# Mutating a nanobody against a HIT family protein

The nanobody covers a patch of a histidine triad (HIT) family protein from Bacillota, formed by the N-terminal segment, a short helix, part of a sheet and neighbouring loops. The surface mixes hydrophobic side chains with polar and acidic ones.

Target sequence: MDCIFCKLANGEIATDMVYEDENVAAFRDMNPVTPVHILVVPKKHYESLEAIPFEEMDIVSDIHKAIRKIAKQEGFAEDGYRVINNCGEHGGQEVLHIHYHLLAGKPLTKLVTD

Starting nanobody: EVQLVESGGRLVRTGGSLRLSCAASGFTIRGYAIGWFRQAPGKEREVVAAILVIFGITWHADFVKGRFTISRDNAKNTVYLQMNSLKPEDTAVYYCAAHDTRDSSYEFKYWGQGTQVTVSS

Predicted structure:
């Protein structure tokens, strides 16, 4: 079975998309840790931030643009939100397709939890 | 050691329902993608449904969409396949399999022994 985030991002697996454009897809984490917990991923497969060739780093800009659009659409842009990318084992990355956690809907306190 | 044990397969009538269980031991399912696969006699094994447990994200093949639902119980370290509106073409041995989501191979390396589902006319 191929990468499940690739399948989700490219519509091979049906899910309720929060956001979609040519290069980026976003869908809700179904085990959320905050009232808003959205996963934002590129449609092209990169295993991690470190796996993106420098000449292809525009995808990171596309992801952040999508995050700003989502925050406005969902109504939390003014209150604020946290964006997390976990890279590699020590960063706590648990799926080998780069993804950003978008967390919102309540005040966030500690920078790092256990 | 890593082990997956399927159960719940049996003979049912067309239109009936059945719930399969996949009990995992030797690892916690949270760090895995768990899939249900099936293989009918003389056919290639095909994926039926999968769950990326950490995010609770599920996938169902088109041929079972609306009829089958994958779910899990983290406390029991178990994944389920609820099968409704069964058809004779759903007759197969059903396997569960696990893929460590931190493994770059994207390969389901751990497999159960299978449980037979038979749907009669």
């Amino acid at each position: 079975m191929d990468c499940i985030f690739c399948k989700l991002a490219n519509g091979e697996i049906a899910t309720d998309m929060v956001y979609e454009d040519e290069n980026v897809a976003a869908f809700r984490d179904m085990n959320p840790v905050t009232p808003v917990h959205i996963l934002v991923v590129p449609k092209k497969h990169y295993e991690s931030l470190e796996a993106i060739p420098f000449e292809e780093m525009d995808i990171v800009s596309d992801i952040h643009k999508a995050i700003r659009k989502i925050a406005k659409q969902e109504g939390f842009a003014e209150d604020g939100y946290r964006v997390i990318n976990n890279c590699g084992e020590h960063g706590g990355q648990e799926v080998l397709h780069i993804h950003y956690h978008l967390l919102a809907g309540k005040p966030l306190t500690k920078l790092v939890t256990d | 050691e890593v082990q997956l044990v399927e159960s719940g397969g049996r003979l049912v009538r067309t239109g009936g329902s059945l719930r399969l269980s996949c009990a995992a031991s030797g690892f916690t399912i949270r760090g895995y993608a768990i899939g249900w696969f099936r293989q009918a006699p003389g056919k290639e094994r095909e994926v039926v449904a999968a769950i990326l447990v950490i995010f609770g994200i599920t996938w169902h093949a088109d041929f079972v969409k609306g009829r089958f639902t994958i779910s899990r119980d983290n406390a029991k370290n178990t994944v389920y396949l609820q099968m409704n509106s069964l058809k004779p073409e759903d007759t197969a041995v059903y396997y569960c399999a696990a893929h460590d989501t931190r493994d770059s191979s994207y390969e389901f390396k751990y497999w159960g022994q299978g449980t037979q589902v038979t749907v009669s006319s």

Every structure here, and every judgement that a mutation strengthens, weakens or preserves binding, comes from computation rather than measurement. Each mutant is built on the best design so far, called the parent, and compared with it. Residues are numbered sequentially along each chain, not by an antibody scheme.

## I54Y/R102W

Q: Binder Ile54 in CDR2 and Arg102 in CDR3 both lie against target Glu94, and the Ile54 backbone hydrogen-bonds to target Asn31. What happens when both become aromatic?

A: Predicted binding is far weaker, and the parent stays. The mutant cannot be placed reliably on the target. Two bulky rings may crowd the Glu94 loop, though either mutation could be responsible.

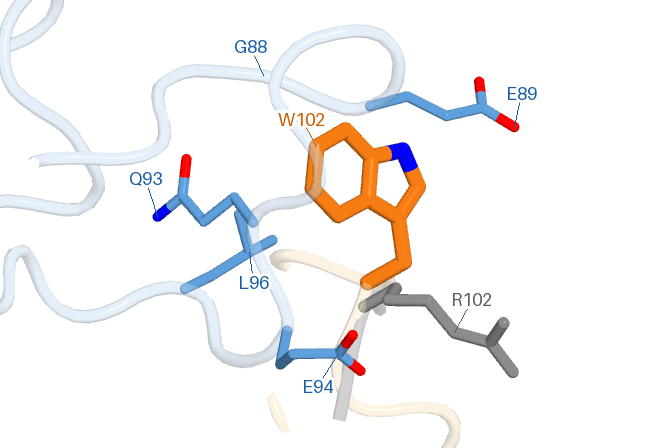
R102W near target Gln93, Glu94 and Leu96, with the old side chain gray, the new one orange and target residues blue. Only one of the repeated predictions is pictured each time, with dashes for its possible hydrogen bonds; the text follows the consensus of the predictions, so the two can differ.

## R102N

Q: What if binder Arg102, resting against target Glu94, alone becomes asparagine?

A: The modelled interaction gets much weaker, so the parent is kept. No dependable binding geometry emerges. A long, positive side chain plausibly suits this acidic neighbour better than a short, neutral amide.

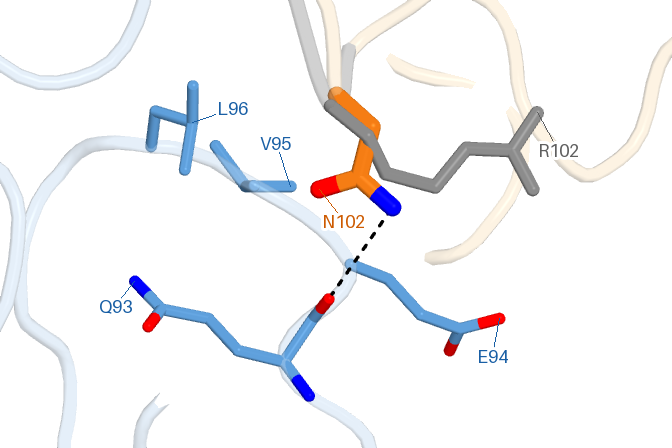
R102N beside target Gln93, Glu94, Val95 and Leu96.

## V53A/G56A

Q: In CDR2, the backbone of binder Val53 hydrogen-bonds to target Asn31, while Gly56 grazes target Met30 and Asn31. How does alanine fare at both positions?

A: The pair is predicted to diminish binding sharply and is dropped. The mutant's position on the target is uncertain. Trimming valine could remove support for the loop, and replacing glycine could strain its turn, but the two effects are not separated.

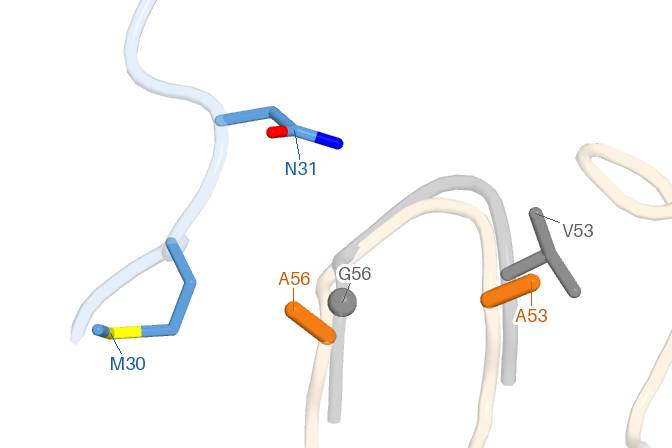
V53A/G56A with target Met30 and Asn31.

## T101Y

Q: Binder Thr101 in CDR3 hydrogen-bonds to the backbone of target Glu94, sits against Val95 and pairs backbone to backbone with Leu96. What does tyrosine do here?

A: The predicted effect is negative, and the parent remains. With no trustworthy model of the complex, one can only infer that the ring is too large for a site so near the target's backbone.

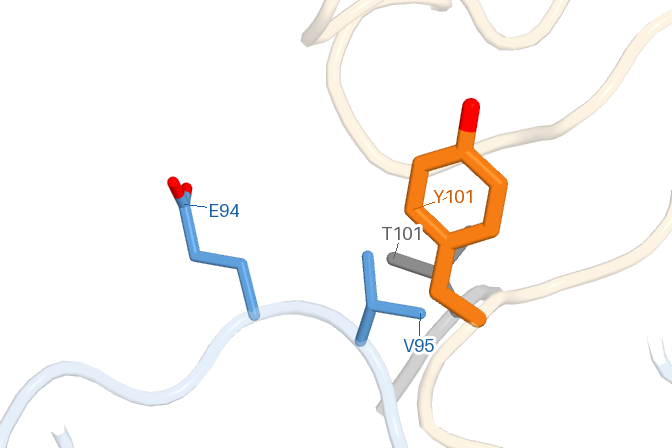
T101Y next to target Glu94 and Val95.

## F55L/S104T

Q: Binder Phe55 in CDR2 nestles among target Phe5, Asp29, Leu39, Val95 and His101, with a backbone hydrogen bond to Met30. Ser104 in CDR3 brushes target Glu47 and Leu96. What follows from leucine at 55 and threonine at 104?

A: Predicted affinity is far lower, and neither mutation is kept. The complex has no reliable arrangement. Leucine probably underfills the pocket that held the ring, although threonine may also contribute.

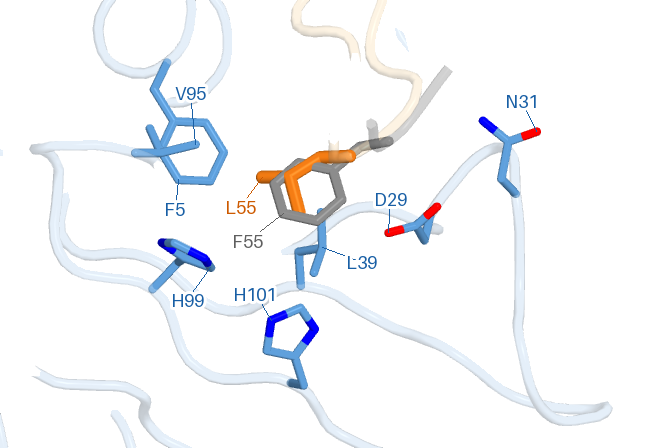
F55L among target Phe5, Asp29, Leu39, Val95 and His101.

## S105R

Q: Binder Ser105 in CDR3 has no consistent contact with the target. Does arginine change anything?

A: It is predicted to boost binding, and this mutant becomes the parent. Arg105 lies against target Asp2 and forms a salt bridge, a likely benefit of pairing opposite charges.

The wider interface shifts too. Binder Ile57 and the Thr58 backbone reach target Thr15, and binder Trp59 meets target Leu8. Meanwhile binder Leu52 loses target Val95, binder Phe55 loses target His101, and binder Thr101 loses its hydrogen bond to target Glu94. The salt bridge may therefore be only part of the explanation.

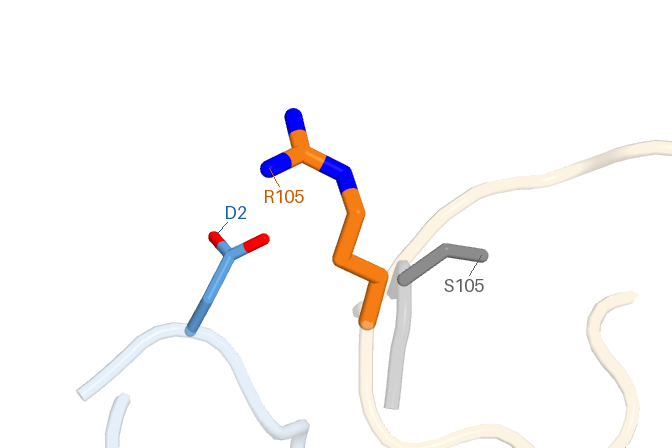
S105R with target Asp2, the old binder laid onto the new pose.

## T101I

Q: In this parent, binder Thr101 only skims target Glu94, Val95 and Leu96. How does isoleucine compare?

A: The modelled interaction gets stronger, and T101I is carried forward. Ile101 makes only light contact with Glu94 and Val95, and binder Phe55 loses a contact with target His99, so the contacts do not explain the gain. Perhaps a compact, branched hydrophobe suits Val95 where the larger tyrosine, tried on the earlier parent, does not.

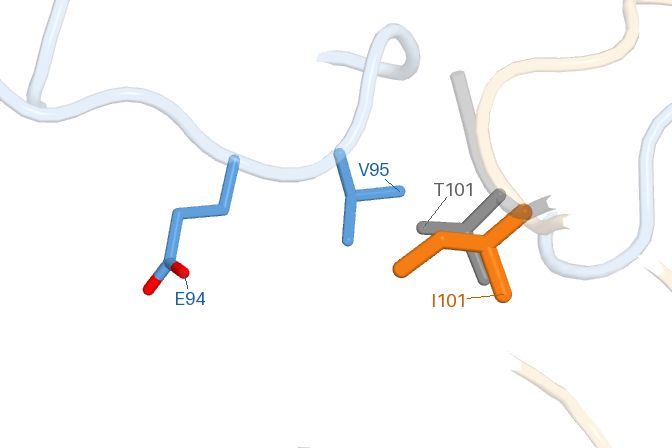
T101I beside target Glu94 and Val95.

## S104I

Q: Binder Ser104 now lies just within reach of target Asp2 and Cys3. What comes of isoleucine here?

A: Predicted binding is about the same, and the parent stays. Ile104 brushes target Met1, Asp2, Cys3 and Glu47 without settling against any, so its added hydrophobic surface probably remains largely unburied.

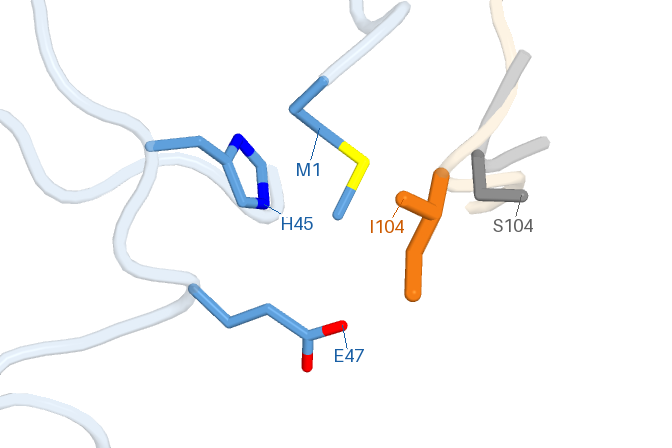
S104I near target Met1, His45 and Glu47.

## I54L/T58M

Q: Binder Ile54 contacts target Glu94 and hydrogen-bonds through its backbone to Asn31. The backbone of Thr58, also in CDR2, bonds to target Thr15. What do leucine at 54 and methionine at 58 bring?

A: Predicted affinity is higher, making this the new parent. Leu54 keeps both of isoleucine's interactions, while Met58 has no persistent partner on the target. Binder Ile57 loses target Thr15, and binder Trp59 loses target Ile4 and Leu8. These contacts do not account for the improvement, and neither mutation can be credited alone.

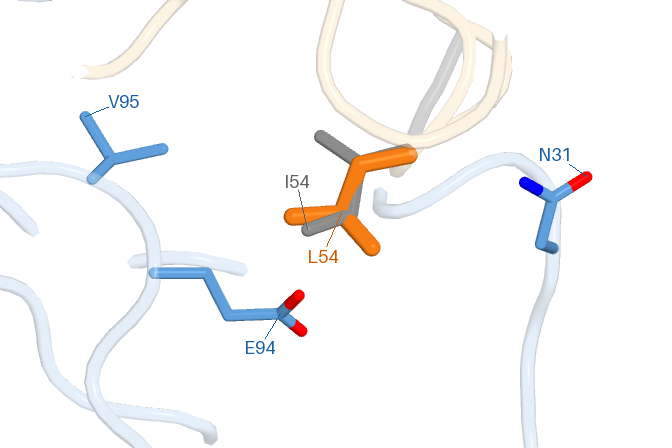
I54L with target Asn31, Glu94 and Val95.

## H99R

Q: The binder's His99, in CDR3, rests on target Ile4. What is the effect of arginine?

A: The predicted effect is strongly negative, so histidine is retained. No convincing placement is found. A longer, charged side chain may be hard to accommodate against hydrophobic Ile4, even with target Asp2 nearby.

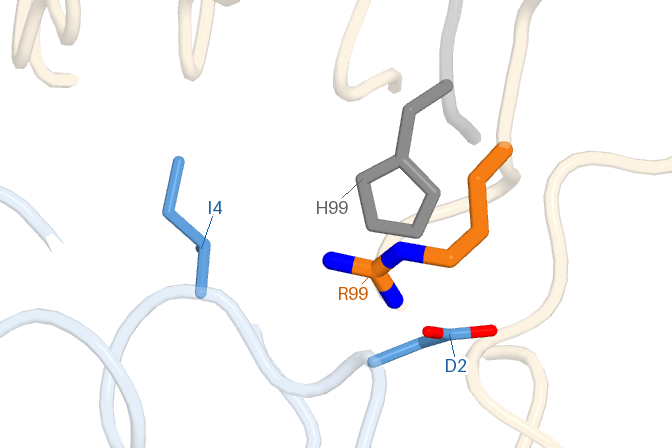
H99R near target Asp2 and Ile4.

## Y106F

Q: Binder Tyr106 in CDR3 lies against target Cys3, Ile4, Lys7 and Ile13 and shares a backbone hydrogen bond with Asp2. Does removing its hydroxyl matter?

A: Predicted affinity is essentially unchanged, and the parent is kept. Phe106 preserves all these contacts except Ile13, while binder His99 loses target Ile4. The ring and backbone seem to do most of the work.

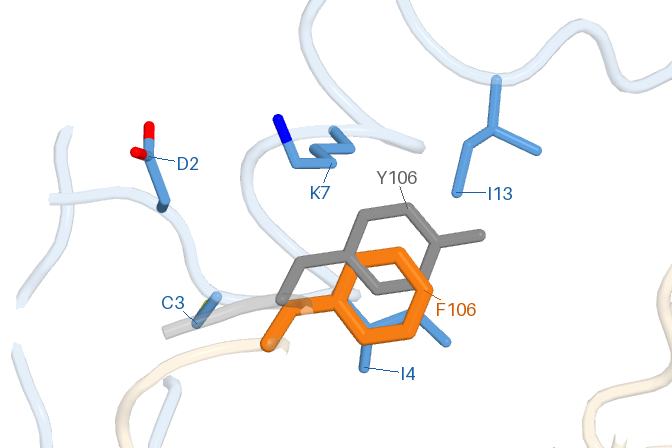
Y106F among target Asp2, Cys3, Ile4, Lys7 and Ile13.

## I57L/R105D

Q: Binder Ile57 in CDR2 leans on target Phe27, and Arg105 now only grazes target Asp2. What happens with leucine at 57 and aspartate at 105?

A: Predicted binding is much weaker, and both mutations are discarded. The model is too uncertain to show new contacts. Asp105 could repel Asp2, and leucine's different branching could fit Phe27 poorly, but their shares are unknown.

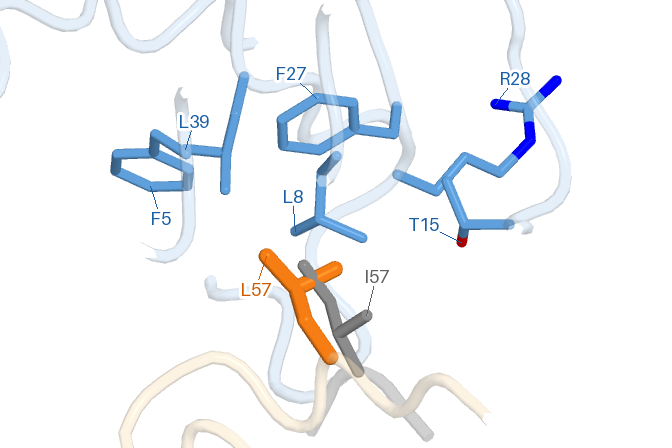
I57L near target Phe5, Leu8, Thr15 and Phe27.

## S104G

Q: Binder Ser104 still makes glancing contact with target Asp2 and Cys3. What if its side chain is removed?

A: The modelled interaction holds about level, and the parent stays. Gly104 skims the same residues, and binder His99 loses target Ile4. The serine side chain appears to contribute little.

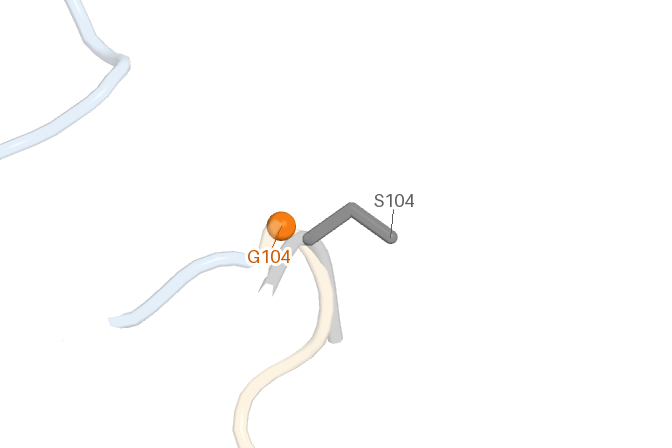
S104G, with no target residue close enough to be drawn.

## S104V/Y106F

Q: Binder Ser104 brushes target Asp2 and Cys3, while Tyr106 bonds to the Asp2 backbone and contacts Cys3, Ile4, Lys7 and Ile13. How do valine at 104 and phenylalanine at 106 fare together?

A: The predicted effect is positive, and both mutations pass into the parent. Val104 settles against target Leu96. Phe106 keeps the backbone bond and its contacts with Cys3, Ile4 and Lys7, while binder His99 again loses target Ile4.

Because Y106F alone is neutral on the same parent, valine appears to make the difference, at least alongside Phe106. Its fit against Leu96 is a likelier reason than hydrophobicity alone, since isoleucine on an earlier parent misses that contact and brings no gain.

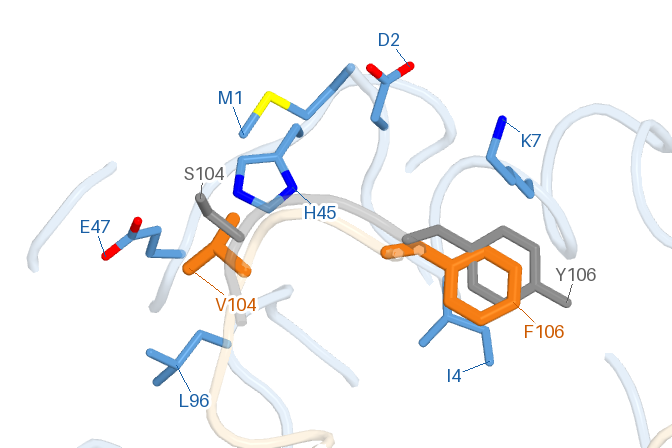
S104V/Y106F with target Asp2, Ile4, Lys7 and Leu96.

## G56N/R102A

Q: Binder Gly56 lightly touches target Met30 and Asn31, and Arg102 now just reaches target Leu96. What do asparagine at 56 and alanine at 102 do?

A: Together they are predicted to diminish binding greatly, and the parent stands. Asn56 presses against Met30 and Asn31. Binder Phe55 regains target His101, binder Trp59 regains target Leu8, and the binder's Met58 backbone bonds to target Thr15.

However, binder Val53 and Leu54 both lose their backbone hydrogen bonds to Asn31. A side chain at 56 may displace those bonds at a cost the added contacts cannot repay, though losing Arg102 could also matter, as R102N suggests.

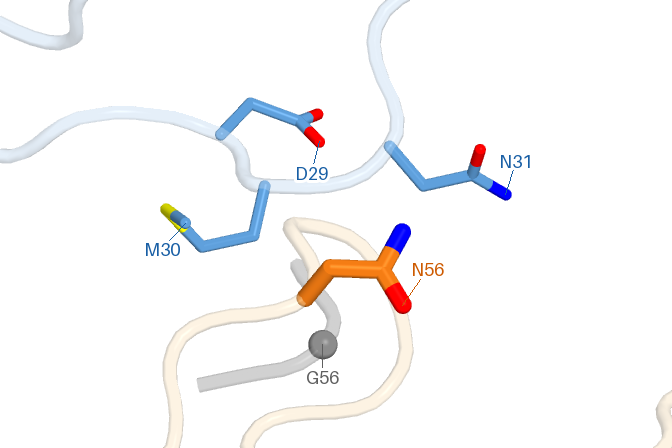
G56N beside target Asp29, Met30 and Asn31.

## R105S/F106N

Q: Binder Arg105 grazes target Asp2, while Phe106 bonds to the Asp2 backbone and covers Cys3, Ile4 and Lys7. What results from serine at 105 and asparagine at 106?

A: The modelled interaction gets far weaker, and the mutant is set aside. Its binding geometry is unresolved. Serine at 105 is tolerated in the starting design, which points toward the lost ring, but undoing S105R may add to the cost.

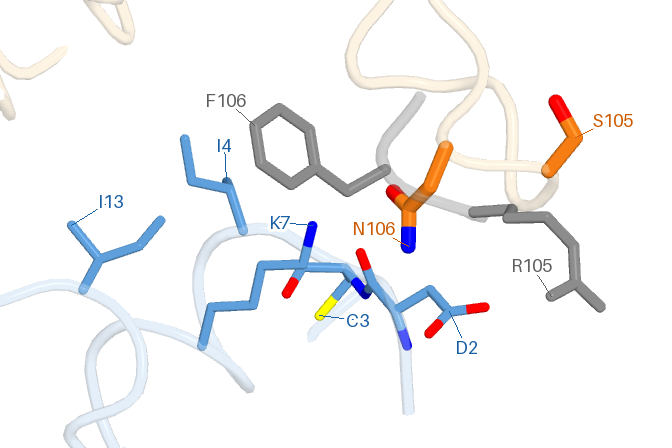
R105S/F106N with target Asp2, Cys3, Ile4, Lys7 and Ile13.

## I54L/T58M/T101I/S104V/S105R/Y106F

The best design overall carries these six mutations. Its predicted binding is far stronger than that of the starting nanobody, and its interface is modelled with confidence.

Final nanobody: EVQLVESGGRLVRTGGSLRLSCAASGFTIRGYAIGWFRQAPGKEREVVAAILVLFGIMWHADFVKGRFTISRDNAKNTVYLQMNSLKPEDTAVYYCAAHDIRDVRFEFKYWGQGTQVTVSS

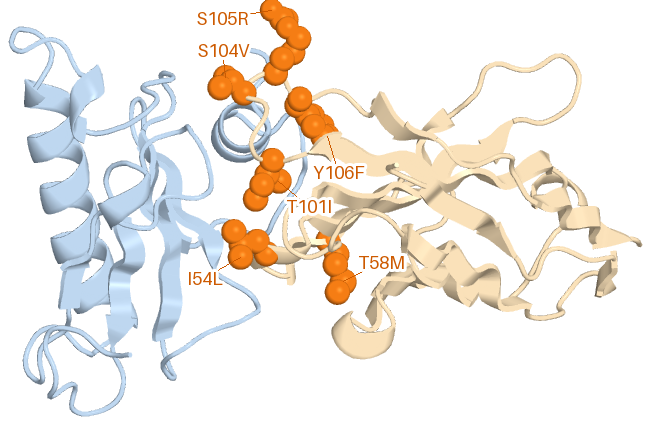
The whole final complex, with the target pale blue, the binder pale orange and side chains that differ from the start as orange spheres.

## What does this target want from a binder?

The predictions favor a hydrophobic CDR2 held by backbone hydrogen bonds. Binder Phe55 sets an aromatic ring among target Phe5, Asp29, Leu39 and Val95, while binder Leu52, Ile57 and Trp59 cover target Ile4, Phe5, Leu8, Ile13 and Phe27. The binder's backbone at 53 to 55 bonds to target Asn31 and Met30. Binder Arg30 forms a salt bridge with target Glu94, and framework Arg72 bonds to target Asn31, though neither arginine is tested by mutation.

In CDR3, they favor compact, branched hydrophobes at 101 and 104, facing target Val95 and Leu96. They also favor an aromatic ring at 106 against target Cys3, Ile4 and Lys7, with or without a hydroxyl. Arginine is preferred at 102 and 105, although neither makes a firm contact in the final model.

The clearest things to avoid are arginine at binder position 99, tyrosine at 101 and asparagine at 102. Paired mutations argue, less directly, against removing the rings at 55 or 106, replacing Gly56, adding bulky aromatics at 54 and 102, or placing a negative charge near target Asp2.